A protein surface that mixes hydrophobic and charged groups sets a binder two tasks: it must cover the nonpolar side chains closely, and it must leave the charges with water or a suitable partner. The target here, a bacterial mRNA interferase, presents such a surface, with leucine, methionine and phenylalanine lying near arginine and glutamate.

The target sequence is: MVTRFEIYFVEFDPTKGSENNKTRPGVILSPDEMNNALNTVIIAPLTSTLKNYPSRIDCKVESKKGQIALDQLRCVDKSRLKKRLAILSENEQTEVLEVLRQMFSK

The starting design, a 76-residue minibinder, is: GNPEAEAALGLAQFFEFAMELLRSEEYSPEEKREALEAFAEAAREFLRELGAEEDLPVLEEMFRYVEKKFEKLENQ

Predicted structure:
Amino acid sequence: MVTRFEIYFVEFDPTKGSENNKTRPGVILSPDEMNNALNTVIIAPLTSTLKNYPSRIDCKVESKKGQIALDQLRCVDKSRLKKRLAILSENEQTEVLEVLRQMFSK
Amino acid sequence: GNPEAEAALGLAQFFEFAMELLRSEEYSPEEKREALEAFAEAAREFLRELGAEEDLPVLEEMFRYVEKKFEKLENQ
């Protein structure tokens, strides 16, 4: 079972017949009802390339600085979620929810 | 914007709308079925217009789940 705001190592771009399957951190942003219902979740990548965009939210994972890239949301099959790393802090969750609300509201 | 991100956001919204419809006490089962069918077609068109055909299987997974949930509610 995966839960909203959990951070996983995620295999974003698997290639059939390739042994080079790199994983990168991503945060689960699909609602828990969807997480419980489907084999697919919605994830935003975490990046160390910092940009001054309204869709980018500062975060720390295991004391390392990064950003949640809401402009790069994507659907990912649960089989690509490899290892749970952490969960966003309450402040980070609140900030993500506020930005998501603005993106939905036009 | 990024069409892939727009498709993911739209899919989350489609799922939430479908689940709210199923829980509504304002509509008959037949009205819910008609609305879900119309919504599914609109959602498919949305993904095609974005060029996000890779996400159509996710949409179909959503509607399979919604349909199963609807059948359980009808049998209660």

Its first helix lies against target Pro31, Glu33, Met34, Leu73, Arg74, Met103 and Phe104, while its third helix covers target Met34 and the stretch from Ala37 to Thr40. All structures and binding effects described here are computed predictions, not experimental findings. Each trial makes replacements in the binder and is compared with the working design, the best one so far.

The first trial combines L9M, Q13Y and D55M. Binder Leu9 rests on target Leu73, Met103 and Phe104, Gln13 lies against Phe104, and Asp55 grazes target Cys75. The combination is predicted to reduce affinity. No reliable bound arrangement emerges, so the loss cannot be traced to a particular contact, and the starting design is kept.

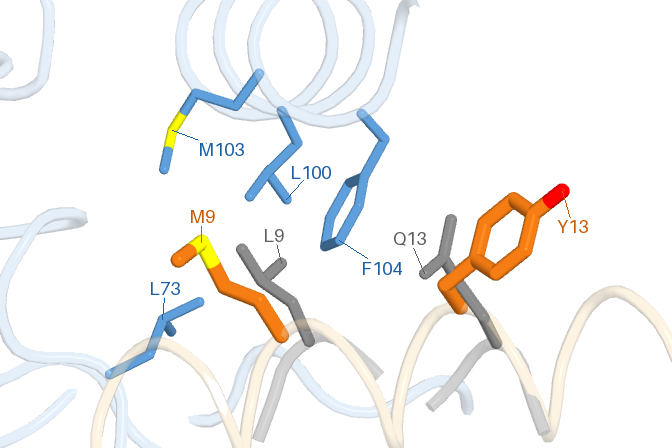
L9M and Q13Y beside target Leu73, Leu100, Met103 and Phe104, with old side chains gray, new ones orange and target residues blue. In every panel, a dashed line is a polar contact in that particular model; the text counts only contacts that most of the models share.

Next come A12P, F15W and M62F. Ala12 only brushes target Ile42, Phe15 covers target Glu33 and Met34, and Met62 meets target Met34 and Leu38. In the model, these replacements appear to impair binding. The placement of the binder becomes uncertain. Proline lacks the amide hydrogen that a helix needs and may distort the first helix, although the larger rings could also be responsible.

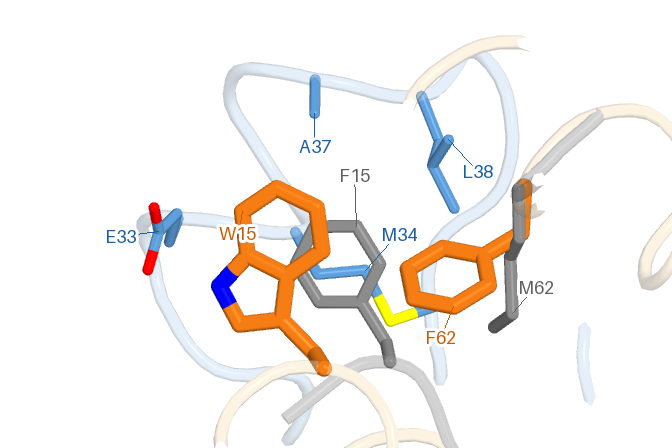
F15W and M62F, overlaid on the earlier design's pose, near target Glu33, Met34, Ala37 and Leu38.

E16D shortens a side chain that touches target Pro31, while D55R reverses the charge at the edge of target Cys75. The computed result is that binding deteriorates. Without a dependable model of the complex, the effects of reach and charge cannot be separated, and neither replacement is kept.

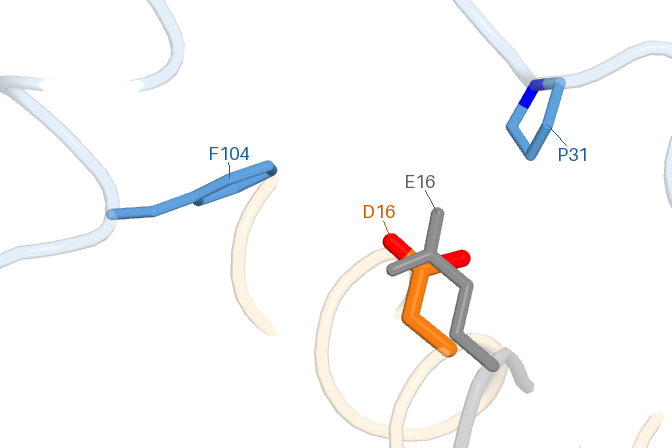
E16D with target Pro31 and Phe104.

Consider A8W with Q13M. The methyl group of Ala8 sits against target Leu73 and Arg74, and Gln13 contacts target Phe104. This pair is expected to hurt binding. The binder finds no convincing position, possibly because an indole ring cannot fit where a methyl group already meets the target.

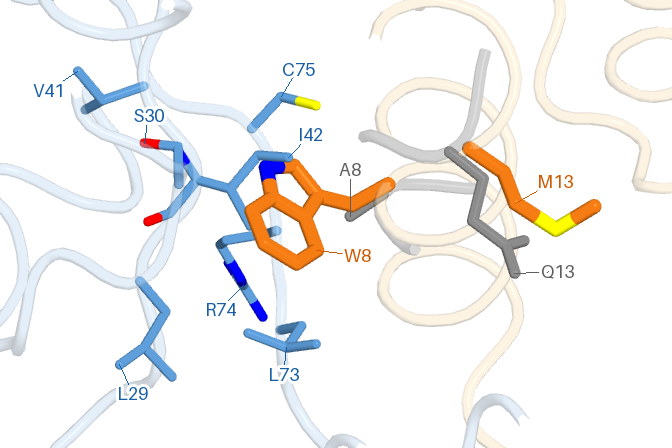
A8W and Q13M, overlaid on the earlier design's pose, with target residues including Ile42, Leu73, Arg74 and Cys75.

The fifth trial pairs A12L with Q13D, changing the alanine that scarcely reaches target Ile42 and the glutamine on target Phe104. It is predicted to enhance affinity greatly. Leu12 now nestles among target Pro31, Ile42, Leu100 and Phe104, while Asp13 keeps the contact with Phe104. The likely explanation is that leucine fills a hydrophobic space that alanine left open, though the two replacements arrive together. Both enter the working design.

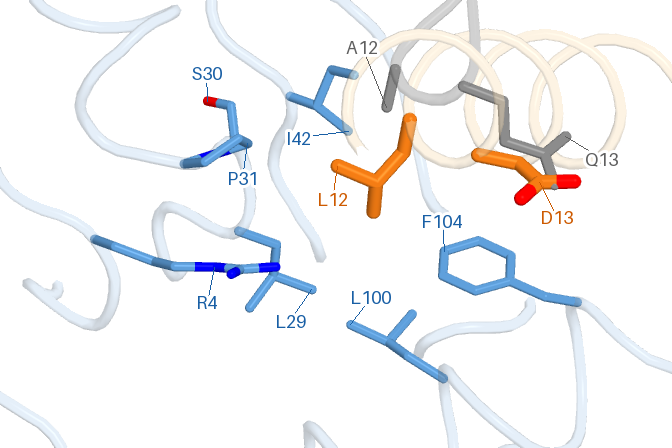
A12L and Q13D with target residues including Pro31, Ile42, Leu100 and Phe104.

L9V and M62I introduce β-branched side chains in place of Leu9, on target Leu73, Met103 and Phe104, and Met62, which now rests on target Met34. As modeled, they appear to impair binding severely. Val9 retains only Phe104, and Ile62 trades Met34 for Leu38. Binder Leu12 also loses target Leu100, and the salt bridges from binder Glu16 to target Arg4 and from binder Arg23 to target Glu33 disappear. Shorter side chains that suit a helix less well may unsettle the whole interface.

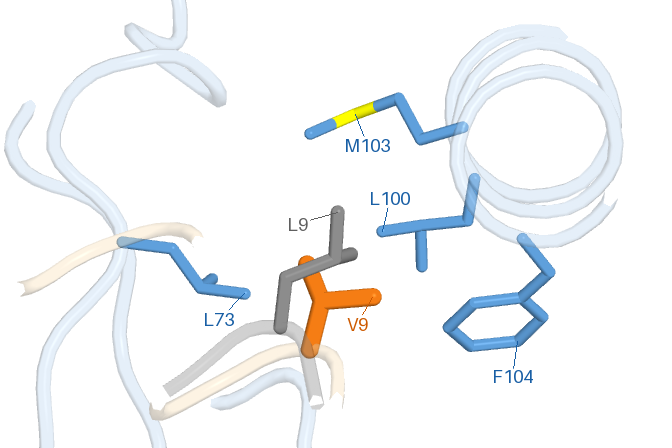
L9V with target Leu73, Leu100, Met103 and Phe104.

A5L, L9F and L12I all alter one face of the first helix. Ala5 touches target Gln72 and Leu73, while Leu9 and Leu12 share target Phe104 and its hydrophobic neighbors. The prediction is that binding deteriorates sharply. No trustworthy complex is obtained. Since every new side chain is nonpolar, size or shape is the more probable cause, and the working design stands.

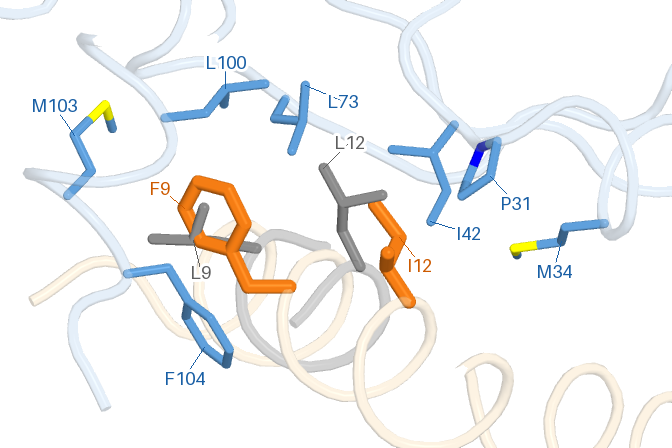
L12I and L9F with target residues including Ile42, Leu73, Leu100, Met103 and Phe104.

Now take N2R and L9W. Asn2 skims target Asp71 and Gln72, and Leu9 occupies its patch on target Leu73, Met103 and Phe104. The pair is expected to hurt binding badly. Arg2 finds no lasting partner. Trp9 keeps the leucine's contacts, adds target Leu70 and Leu100, and hydrogen bonds to the Leu70 backbone, but binder Ala5 loses Leu73 and binder Leu12 loses Leu100. The large ring may win its contacts at its neighbors' expense, so a busier side chain need not make a better interface.

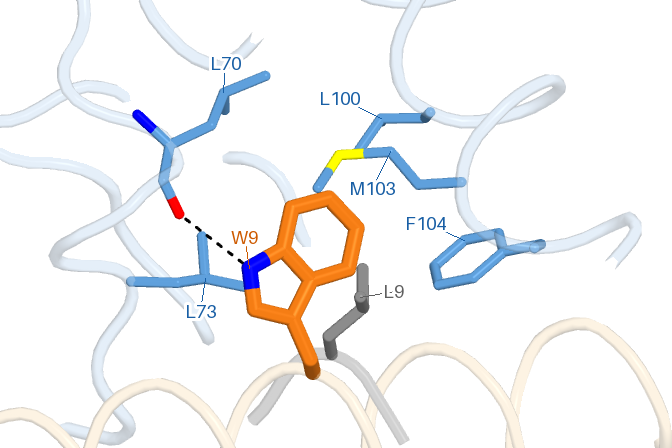
L9W with target Leu70, Leu73, Leu100, Met103 and Phe104.

L9N puts an amide at the same leucine position, and Y65F removes the hydroxyl from a tyrosine lying on target Ala37 and Leu38. Together they are predicted to reduce affinity greatly. Asn9 touches only target Phe104, Phe65 keeps only Ala37, and the bridge between binder Arg23 and target Glu33 is lost. A short polar group is probably poor cover for a hydrophobic patch, though Y65F may share the cost.

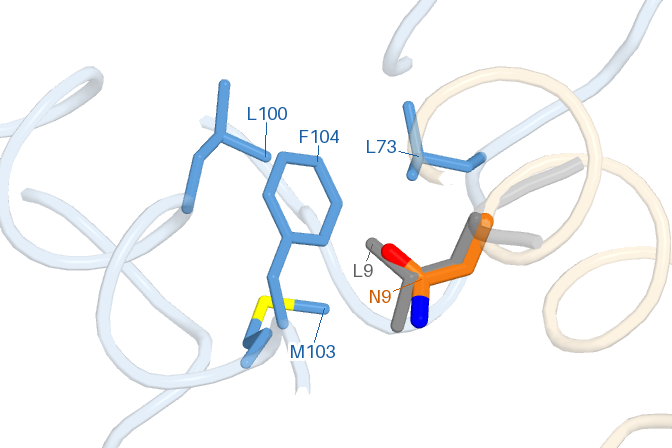
L9N with target Leu73, Leu100, Met103 and Phe104.

The tenth trial makes G1S, at a terminus with no stable target contact, and M19L, at a methionine lying on target Glu33. In the model, these appear to enhance binding. Ser1 has no steady partner here, but Leu19 reaches target Pro31 as well as Glu33, and binder Tyr65 also meets Glu33. Leucine may fit the proline ring more snugly than the flexible methionine does. Both replacements are carried forward.

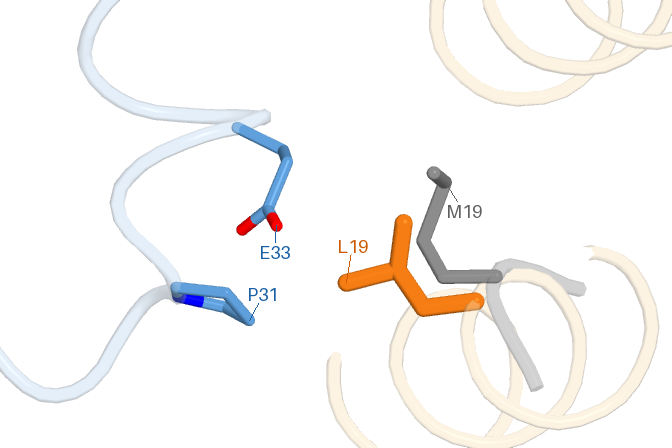
M19L with target Pro31 and Glu33.

L11R and E16N change the charge of the first helix. Leu11 lightly touches target Ile42 and Cys75, while Glu16 pairs with target Arg4 and rests on target Pro31. The computed outcome is that binding deteriorates steeply. The bound position is too uncertain to interpret. Asparagine cannot form the salt bridge, and arginine brings a charge toward nonpolar surface, so either could contribute.

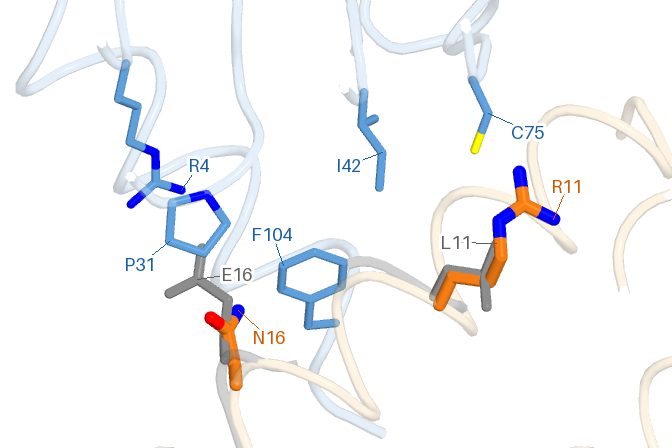
E16N and L11R with target Arg4, Pro31, Ile42, Cys75 and Phe104.

Consider L9V and M62I again, now in the updated working design, where Leu9 still covers target Leu73, Met103 and Phe104 and Met62 covers target Met34. They are expected to hurt binding considerably. Val9 holds Met103 and Phe104 this time but still misses Leu73, and Ile62 again moves to target Leu38. Binder Glu16 and Leu19 both lose target Pro31. The recurring loss of Leu73 and Met34 suggests that the longer side chains are needed to reach them.

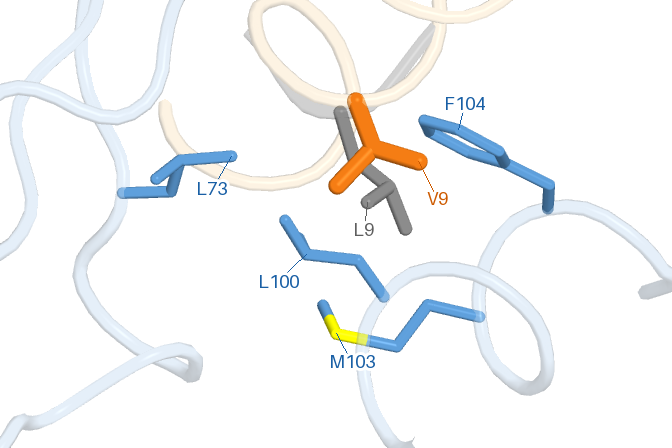
L9V beside target Leu73, Leu100, Met103 and Phe104.

The next trial combines N2S, F39K and E61D. Asn2 grazes target Asp71 and Gln72, Phe39 in the binder's second helix has no persistent target contact, and Glu61 lies on target Leu38. The combination is predicted to enhance affinity. Ser2 and Lys39 make no steady contact, Asp61 stays on Leu38, and binder Ala5 and Glu16 lose target Leu73 and Pro31, respectively. These contacts do not explain the gain. All three replacements join the working design.

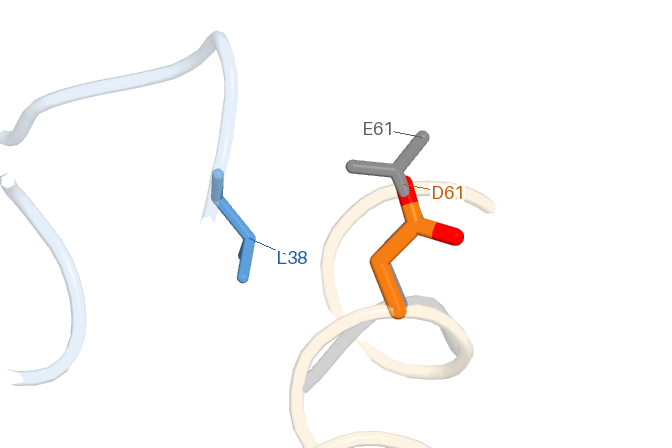
E61D with target Leu38.

D13Q restores the original glutamine where Asp13 touches target Phe104, and K39R changes a lysine that has no stable partner on the target. As modeled, the pair appears to leave binding essentially unaffected. Gln13 adds a hydrogen bond to the Phe104 backbone without evident benefit, and Arg39 remains unengaged. The working design is unchanged, but the result supports the inference that Leu12 supplied most of the fifth trial's gain.

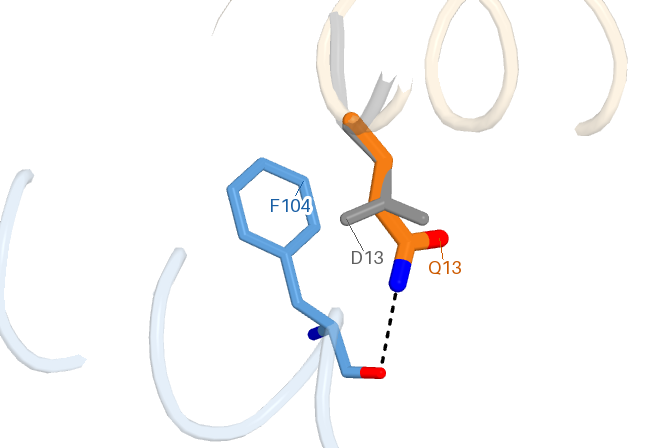
D13Q with target Phe104.

L12Y and F15Y place phenol groups in the middle of the interface. Leu12 now sits on target Ile42, Leu100 and Phe104, and Phe15 on target Pro31, Glu33 and Met34. The prediction is that binding deteriorates markedly. Both tyrosines keep those contacts, and Tyr12 hydrogen bonds to target Arg4 and Tyr15 to the Met34 backbone. However, binder Glu16 loses Phe104 and binder Asp61 loses target Leu38. The new bonds may not repay the cost of fitting larger rings and stripping water from their hydroxyls, so the variant is set aside.

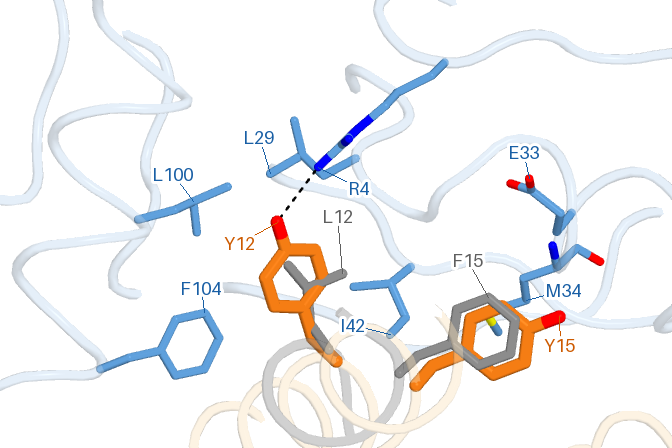
L12Y and F15Y with target residues including Arg4, Met34, Ile42, Leu100 and Phe104.

Now take D13E and E16L. Both old residues touch target Phe104, and Glu16 also forms the salt bridge with target Arg4. The pair is expected to make little difference to binding. Glu13 stays on Phe104, while Leu16 gives up the bridge and covers Phe104 and target Pro31, and binder Leu12 gains target Leu29. Added nonpolar contact plausibly offsets the lost ion pair. The working design is retained.

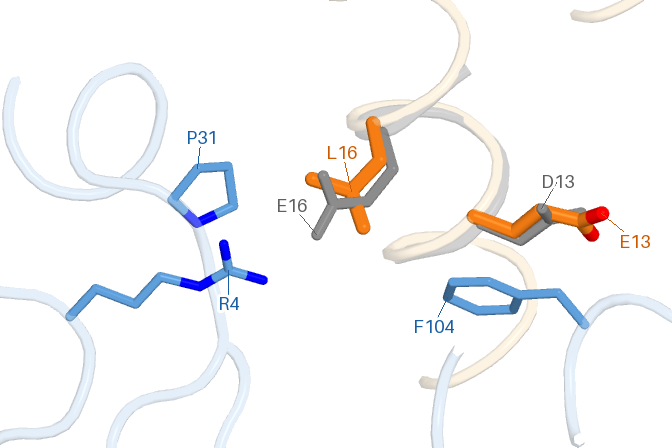
E16L and D13E with target Arg4, Pro31 and Phe104.

The best design overall is therefore that of the thirteenth trial, carrying G1S, N2S, A12L, Q13D, M19L, F39K and E61D. It is predicted to bind far better than the starting design, with a confidently modeled interface in which Ser1 now hydrogen bonds to the backbone of target Asp71.

The final sequence is: SSPEAEAALGLLDFFEFALELLRSEEYSPEEKREALEAKAEAAREFLRELGAEEDLPVLEDMFRYVEKKFEKLENQ

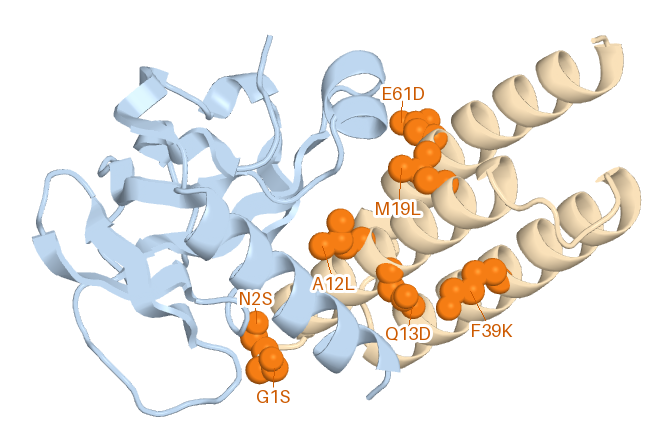
The final complex, with the target pale blue, the binder pale orange and side chains that differ from the start shown as orange spheres.

For this target, the predictions favor a helix bearing nonpolar side chains of well-matched size. Binder Leu9 covers target Leu73, Met103 and Phe104, and binder Leu12 fills the space among target Ile42, Leu100 and Phe104. Binder Phe15 and Leu19 extend the cover over target Pro31 and Glu33, while Ala5 and Ala8 stay small where the helix runs close. On the third helix, Met62 reaches target Met34 and Tyr65 rests on target Ala37.

The margins allow more choice. Binder Arg23 pairs with target Glu33, position 13 accepts aspartate, glutamate or glutamine, and position 16 accepts either glutamate, for target Arg4, or leucine, for nonpolar contact. The predictions disfavor variants with proline within the first helix, bulk at positions 5 or 8, short polar residues at 16, or larger, β-branched or polar substitutes for Leu9 and Leu12, although each was tried only alongside other replacements. Throughout, they favor a close hydrophobic fit over additional hydrogen bonds.